Side-chain swaps in an antibody Fv modelled against an Enterococcus HNH endonuclease

A lone tryptophan sits among the helical residues of the site studied here, on an HNH endonuclease from Enterococcus. The binder was an antibody Fv with a heavy and a light chain. All structures and effects on binding were computed rather than measured, and they may be mistaken.

Target sequence, possibly a single domain of the protein: MPIDSFYKSKRWIKKKNAILRRYQYECQESKRYGIRVKAEMVHHIYPRKEYPELAFVDWNLLPLTHKKHNMFHDRENDEIIGEGLYWQRKRQKEFERWKKDRESPPPFEI

Starting Fv: VH: EVQLVESGGGLVQPGGSLRLSCAASGFTVNYYAMHWVRQAPGQGLEWVAYILAFFEKTSYADSVKGRFTISADTSKNTAYLQMNSLRAEDTAVYYCARELSMNPFSSGGFVLDYWGQGTLVTVSS VL: DIQMTQSPSSLSASVGDRVTITCRASQSIYNYLAWYQQKPGKAPKLLIYSASTLQSGVPSRFSGSRSGTDFTLTISSLQPEDFATYYCQQSRRFSDIITFGQGTKVEIK

The predicted pose of the binder on its target:
């Protein structure tokens, strides 16, 4: 897959490393099932494409293995599926509060 | 095969109440947003309400707020529309519909890919 | 609230004609727009979503496009089964409200 320039940015790398450290470098989905596995990436619970203003917001960021992250996505439709929906529900109060404080999301015209 | 079957329509007097049911098969109502859309005789489509059962979220059109309540019973795989304080302008065919995607927060938006055949509600003295 | 202004309200056309229906949003909805077909006595059927994505099983003669807040449904060569009423629908989730256009009736000439 081509690398998005967002994920190479110094700001993202700094935030990603801070989030990984905060969660003791543990995959949070594996942890739900009692399995301790090192996280390999940080997932956006509410996707960055649809919600760019949430890209750096701590409650929207979730350490995962690549395997768990792939299980959260429908690659053909670019959609969150499966246990990815559980994490969206777990953060739903924060999301709805953010939405009430904002009038609309940025358009996806680019 | 996805199917939606509405029931509970009929004739009711102004001020009365009626409960519509939408029995679903081929998917679980827990993970898809379920909508009610109505169409008055000879008129266009008017959205009424939706429920996201998994997310415990509902939304209503202004024309029905405070009078209608949408709910779901996931054990029966059924959505409901409780209609109270009915008025003549509530006369319509009521359709239930399912959203296209299990992911209500990304891509596409509110897109309704499966519809029932509708149930007629007539509010008349 | 977002208003959807659909035009024309009706049109007459012959089999084989190119048909164009327009829908204008009162404010930006990006590409969050769907098109539905409804025949008398039947429930609506999804044709297009995300402004231009064709629903599975819908013939390729149907297409959708967007220019700013103006949206177009095109039928490249009208068939006998295409005589119906067509609705656009604003599908932007951020508002939690769904809005339909008033409809366009396509009649046989």
């Amino acid at each position: 897959m081509p690398i998005d320039s967002f994920y190479k940015s110094k700001r993202w790398i700094k935030k990603k490393n801070a989030i990984l450290r905060r969660y003791q470098y543990e995959c949070q989905e594996s942890k739900r099932y009692g399995i301790r596995v090192k996280a390999e990436m940080v997932h956006h619970i509410y996707p960055r494409k649809e919600y760019p203003e949430l890209a750096f917001v701590d409650w929207n960021l979730l350490p995962l293995t690549h395997k768990k992250h792939n299980m959260f996505h429908d690659r053909e439709n670019d959609e969150i599926i499966g246990e990815g929906l559980y994490w969206q529900r777990k953060r739903q109060k924060e999301f709805e509060r953010w939405k009430k404080d904002r009038e609309s999301p940025p358009p996806f015209e680019i | 095969e996805v199917q939606l079957v509405e029931s509970g329509g009929g004739l009711v007097q102004p001020g009365g109440s009626l409960r519509l049911s939408c029995a679903a098969s081929g998917f679980t109502v827990n993970y898809y947003a379920m909508h009610w859309v109505r169409q008055a005789p000879g008129q266009g489509l008017e959205w009424v309400a939706y429920i996201l059962a998994f997310f415990e979220k509902t939304s209503y059109a202004d024309s029905v707020k405070g009078r209608f309540t949408i709910s779901a019973d996931t054990s029966k795989n059924t959505a409901y529309l409780q209609m109270n304080s009915l008025r003549a302008e509530d006369t319509a065919v009521y359709y239930c519909a399912r959203e296209l995607s299990m992911n209500p927060f990304s891509s596409g938006g509110f897109v309704l890919d499966y519809w029932g055949q509708g149930t007629l509600v007539t509010v008349s003295s | 609230d977002i208003q959807m202004t659909q035009s024309p309200s009706s049109l007459s056309a012959s089999v084989g004609d190119r048909v164009t229906i327009t829908c204008r949003a009162s404010q930006s909805i990006y590409n969050y727009l769907a098109w539905y077909q409804q025949k008398p006595g039947k429930a609506p059927k999804l044709l297009i979503y995300s402004a231009s994505t064709l629903q599975s099983g819908v013939p390729s003669r149907f297409s959708g496009s967007r220019s700013g807040t103006d949206f177009t449904l095109t039928i490249s060569s009208l068939q006998p089964e295409d005589f119906a009423t067509y609705y656009c629908q604003q599908s932007r989730r951020f508002s939690d409200i769904i809005t339909f256009g008033q409809g366009t009736k396509v009649e046989i000439k």

Numbering runs sequentially along each chain, not by an antibody scheme. Binder residues are labelled heavy or light, and all others belong to the target. At the start, heavy Phe54 and heavy Phe55 in CDR-H2 lay against the helical stretch from Leu85 to Gln92. Heavy Phe105 in CDR-H3 reached Tyr46 and Phe95, while light Phe94 in CDR-L3 rested on the tryptophan, Trp98. Each variant was made from, and compared with, the current lead, initially the starting Fv.

Swapping heavy Phe54 to Met and light Tyr30 to Lys gave a poorer predicted binder. The phenylalanine had lain against Leu85, Tyr86 and Arg89, and the CDR-L1 tyrosine had touched Phe108 and Glu109, hydrogen-bonding to the Phe108 backbone. The variant could not be placed reliably, so either lost ring may have been responsible.

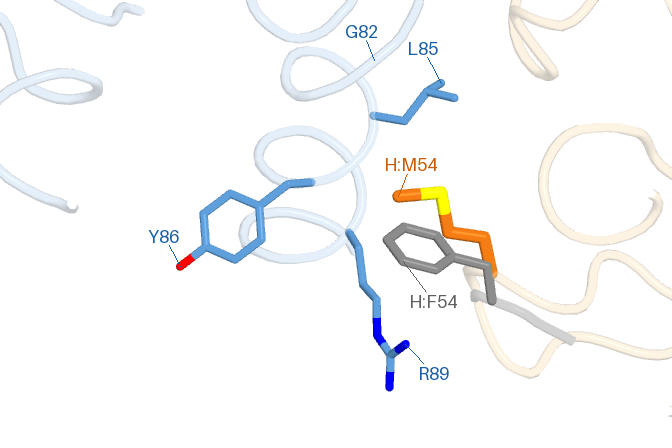
Heavy Phe54 to Met near Leu85, Tyr86 and Arg89, with the old side chain gray, the new one orange and target residues blue. The close-ups each come from a single predicted structure, whose polar contacts are dashed; the text follows the consensus of the predictions, so the two can differ.

Heavy Phe105 to Trp with heavy Ser106 to Gly was predicted to diminish binding greatly, and no dependable pose emerged. The phenylalanine had fitted against Tyr46, Gln88 and Phe95, its backbone bonded to Tyr51, whereas the serine only grazed the target. A larger ring may have been hard to accommodate, or glycine may have loosened the loop.

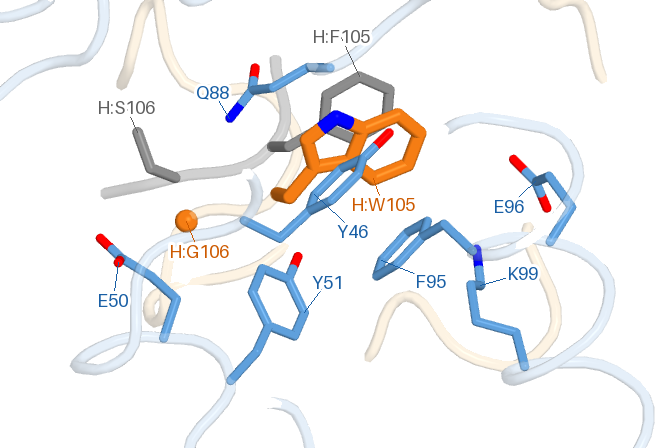
Heavy Phe105 to Trp and heavy Ser106 to Gly, with Tyr46, Tyr51, Gln88 and Phe95.

When heavy Phe105 to Trp was paired with light Phe94 to Ile, predicted affinity was far lower, again without a trustworthy pose. Light Phe94 had spread across Trp98, Lys99, Arg102 and Pro105, a surface that a smaller, branched side chain might cover less well. The repeated tryptophan was also suspect, although it was never tested alone.

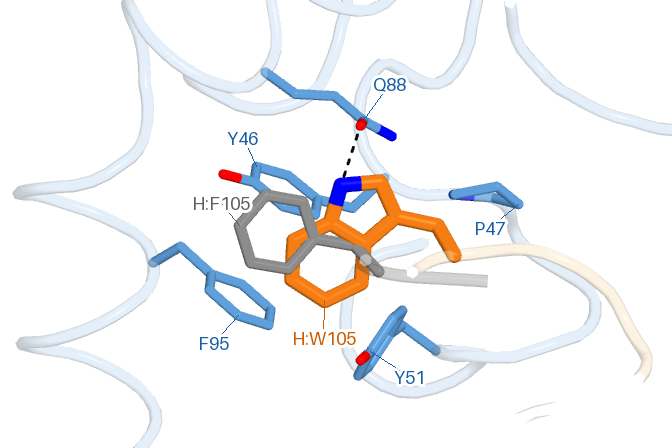
Heavy Phe105 to Trp beside Tyr46, Pro47, Tyr51 and Phe95.

Heavy Glu99 to Asp and heavy Ser101 to Arg, both in CDR-H3, were together predicted to boost binding, and this variant became the current lead. Neither acid held a steady target contact, and the arginine only brushed Glu79, to which the serine had hydrogen-bonded. The pose shifted, however. Heavy Asn103 left Ile80, and light Asp96 moved away from the like-charged Glu96. Light Arg93 gained a salt bridge to Glu53, a hydrogen bond to the Glu50 backbone and contact with Pro106. The benefit may therefore have been indirect, through better charge pairing.

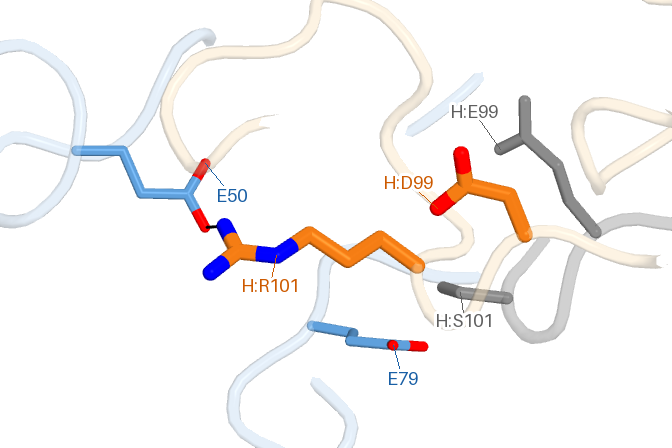
Heavy Ser101 to Arg and heavy Glu99 to Asp, with Glu50 and Glu79.

A variant carrying heavy Phe54 to Asp and heavy Phe55 to Tyr was expected to be a much weaker binder. The two rings had covered Leu85, Tyr86, Gln88, Arg89 and Gln92, with backbone hydrogen bonds to Arg89 and Gln92. No reliable pose remained. Aspartate might in principle pair with Arg89, but it offers little nonpolar surface for Leu85 and Tyr86.

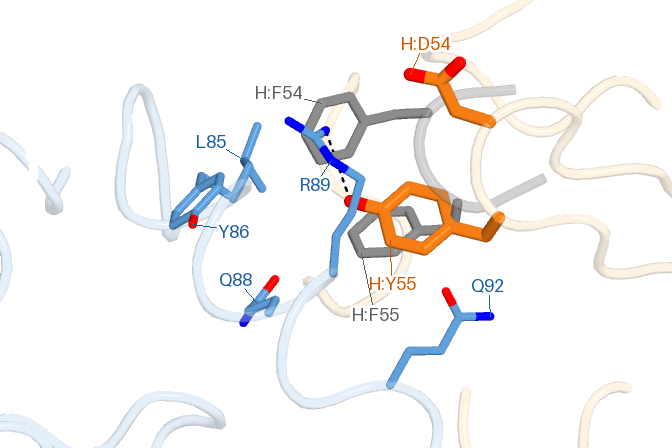
Heavy Phe54 to Asp and heavy Phe55 to Tyr beside Leu85, Tyr86, Arg89 and Gln92.

With heavy Phe105 to Asn and light Arg93 to Phe, predicted affinity was lower. Asparagine kept the backbone bond to Tyr51 and contact with Phe95, but not those with Tyr46 and Gln92. The new light-chain ring settled against Tyr51, Phe95 and Lys99, its backbone bonding to Lys99, yet the links to Glu50 and Glu53 were gone and light Asp96 again neared Glu96. The added packing apparently did not repay these losses.

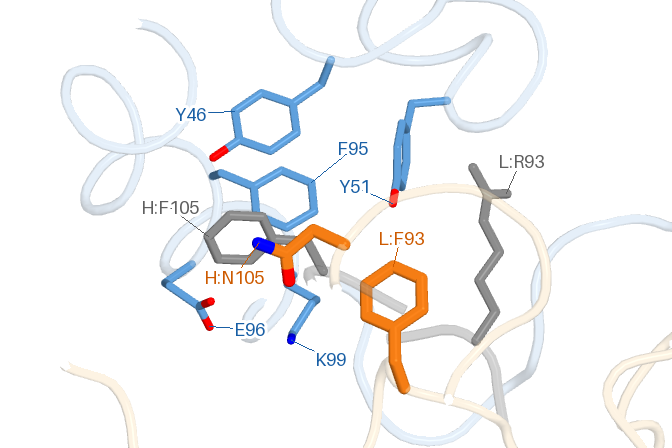
Light Arg93 to Phe and heavy Phe105 to Asn near Tyr51, Phe95 and Lys99, with the old binder overlaid on the new pose.

Heavy Phe55 to Asp plus heavy Phe105 to Val made a far poorer predicted binder, whose position on the target was uncertain. One ring had lain along Gln88, Arg89 and Gln92, the other against Tyr46, Gln92 and Phe95. Shrinking both probably removed too much packing, though their shares could not be separated.

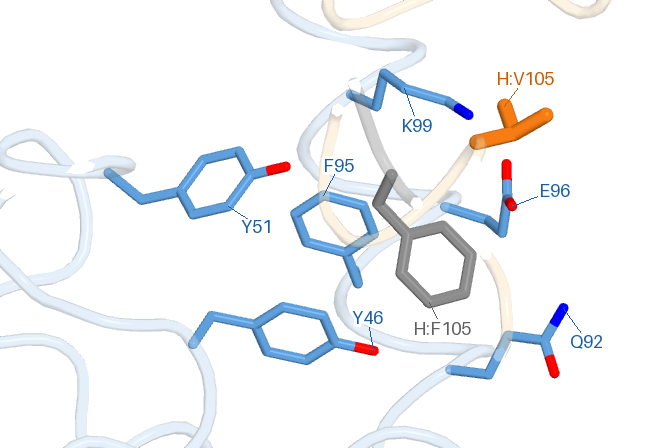
Heavy Phe105 to Val among Tyr46, Tyr51, Gln92 and Phe95.

Heavy Glu56 to Arg in CDR-H2, with heavy Asp113 to Ala in CDR-H3, yielded a better predicted binder, which took over as the current lead. Neither acid had touched the target steadily, and nor did the alanine. The arginine came close to Arg89, normally an unfavorable pairing of like charges. The contacts did not explain this gain.

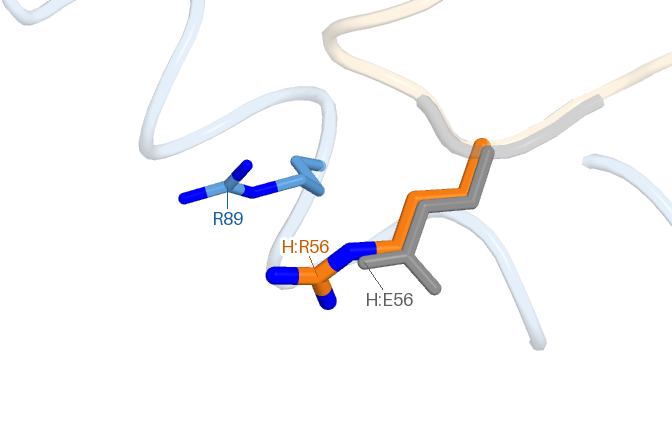
Heavy Glu56 to Arg near Arg89.

Changing heavy Phe54 to Leu and heavy Phe55 to Tyr was predicted to diminish binding sharply. No credible pose replaced the packing and backbone bonds along Leu85 to Gln92. Both swaps were chemically mild, since leucine stays hydrophobic and tyrosine adds only a hydroxyl, which suggests that this patch was sensitive to exact shape.

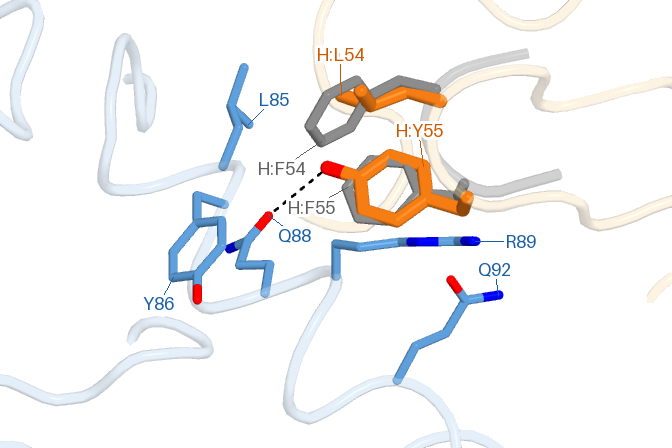
Heavy Phe54 to Leu and heavy Phe55 to Tyr against Leu85, Tyr86, Gln88, Arg89 and Gln92.

Light Arg93 to Asn and light Ser95 to Val, both in CDR-L3, produced what was expected to be a weaker binder. The short, neutral asparagine lost the bonds to Glu53 and the Glu50 backbone, and merely skimmed Tyr51 and Lys99. Valine grazed Glu103, where serine had held no steady contact. As with the earlier phenylalanine at light position 93, the acidic loop had lost a positive partner, a plausible cause.

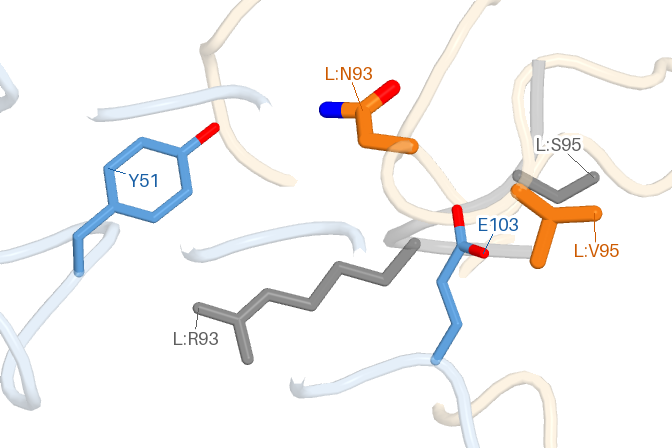
Light Arg93 to Asn and light Ser95 to Val near Tyr51 and Glu103, with the old binder overlaid on the new pose.

Heavy Asn103 to His with heavy Phe105 to Pro left predicted affinity about unchanged, and the current lead was kept. Histidine gave up the hydrogen bond to Gln88 and only brushed Glu50. Proline lost the ring's contacts with Tyr46, Tyr51 and Phe95, along with the backbone bond. Lys99 exchanged its salt bridge with light Asp96 for a hydrogen bond with heavy Ser106. The contacts hardly accounted for so even a result, though proline may have usefully stiffened the loop.

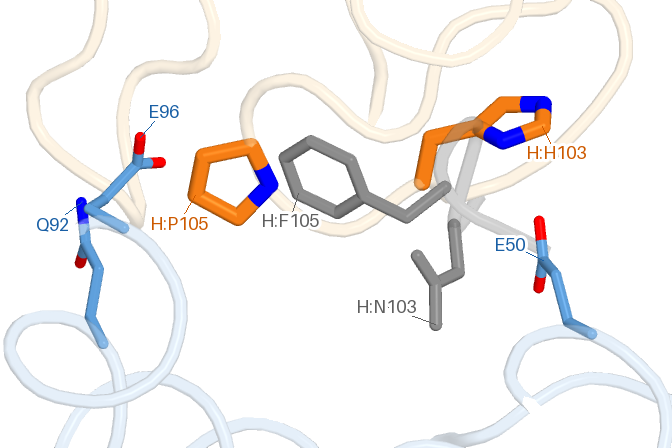
Heavy Phe105 to Pro and heavy Asn103 to His near Glu50, Gln92 and Glu96, with the old binder overlaid on the new pose.

For heavy Tyr31 to Ile in CDR-H1, combined with light Tyr30 to Asn, predicted affinity was higher, and the variant became the current lead. The heavy-chain tyrosine had rested on Leu85, the light-chain one no longer held a steady contact, and neither replacement made one. The pose shifted so that light Tyr32 hydrogen-bonded to Glu50, while heavy Arg101 and heavy Phe105 stopped packing against Glu79 and Tyr51, respectively. Smaller peripheral side chains may have let the Fv seat itself better.

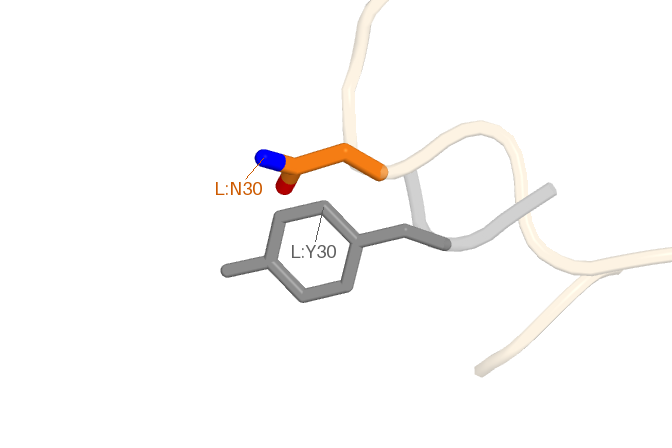
Light Tyr30 to Asn, with no target residue near enough to be drawn.

Heavy Phe54 to Ser and heavy Phe105 to Leu resulted in a poorer predicted binder. Serine only grazed Arg89, giving up Leu85, Tyr86 and the backbone bond. Leucine kept its backbone bond to Tyr51 but lost Phe95. Heavy Ser106 gained contact with Tyr46, and heavy Arg56 drew away from Arg89, but these changes seemingly could not offset the missing rings.

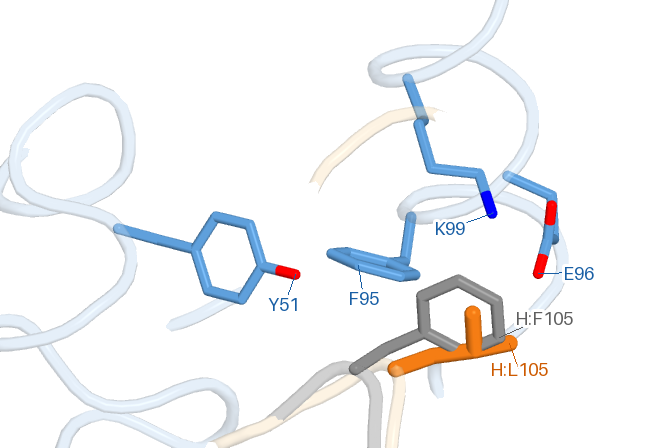
Heavy Phe105 to Leu near Tyr51 and Phe95.

Heavy Phe54 to Tyr together with heavy Ser106 to Phe was expected to give a weaker binder. Tyrosine preserved the old contacts and added a hydrogen bond to the Tyr86 backbone. The new phenylalanine, however, lost the serine's contact with Pro47 and bond to Gln88, and scarcely reached Glu50. As the pose shifted, heavy Lys57 packed against Glu96 and heavy Phe105 against Tyr46, but heavy Phe55 left Leu85, heavy Asn103 released Gln88 and light Tyr32 released Glu50. Bulk at heavy position 106 was the likelier cause, though it was not isolated.

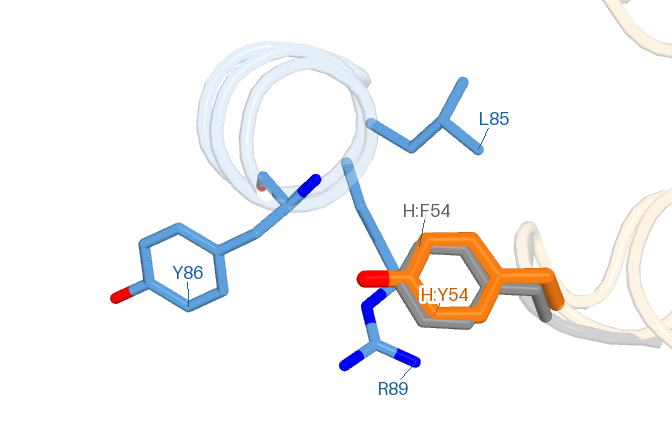
Heavy Phe54 to Tyr beside Leu85, Tyr86 and Arg89.

With heavy Phe55 to Val and heavy Ser106 to His, predicted affinity was much lower, and no pose could be trusted. Valine was probably too short to span Leu85, Gln88, Arg89 and Gln92 as the ring had, and histidine may have been too large for the serine's place between Pro47 and Gln88.

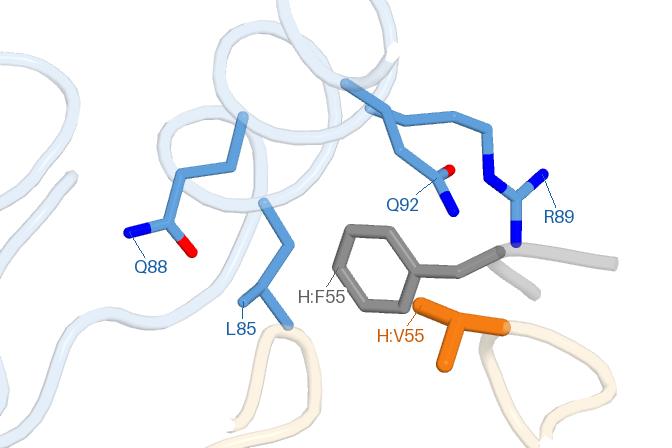
Heavy Phe55 to Val beside Leu85, Gln88, Arg89 and Gln92.

The best design overall carried heavy Ile31, Arg56, Asp99, Arg101 and Ala113, with light Asn30. It was a far better predicted binder than the starting Fv, and its interface was modelled with confidence.

Final Fv: VH: EVQLVESGGGLVQPGGSLRLSCAASGFTVNIYAMHWVRQAPGQGLEWVAYILAFFRKTSYADSVKGRFTISADTSKNTAYLQMNSLRAEDTAVYYCARDLRMNPFSSGGFVLAYWGQGTLVTVSS VL: DIQMTQSPSSLSASVGDRVTITCRASQSINNYLAWYQQKPGKAPKLLIYSASTLQSGVPSRFSGSRSGTDFTLTISSLQPEDFATYYCQQSRRFSDIITFGQGTKVEIK

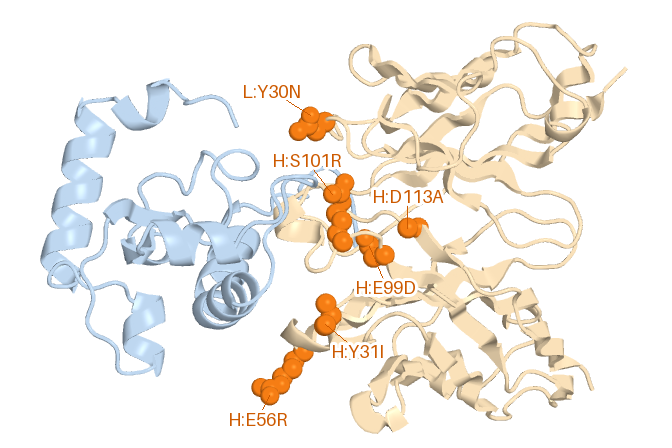
The whole final complex, with the target pale blue, the binder pale orange and side chains that differ from the start as orange spheres.

Because swaps came in pairs, the lessons for individual positions remain inferences. The predictions favored phenylalanines at heavy positions 54 and 55 over the Leu85 to Gln92 stretch, and another at light position 94 on Trp98, Lys99 and Arg102. Heavy Met102 added nonpolar contact with Ile81 and Leu85. Phenylalanine also suited heavy position 105 beside Phe95, although proline there was tolerated alongside heavy His103. Around these rings, the favored design placed light Arg93 and light Tyr32 at the acidic Glu50 and Glu53, heavy Lys57 at Glu96, light Asp96 at Lys99, and the small polar heavy Asn103 and heavy Ser106 at Gln88.

The predictions argued against replacing either CDR-H2 ring, even conservatively, removing the charge of light Arg93, or adding bulk at heavy positions 105 and 106. They favored keeping this core and varying its periphery, where every retained swap lay.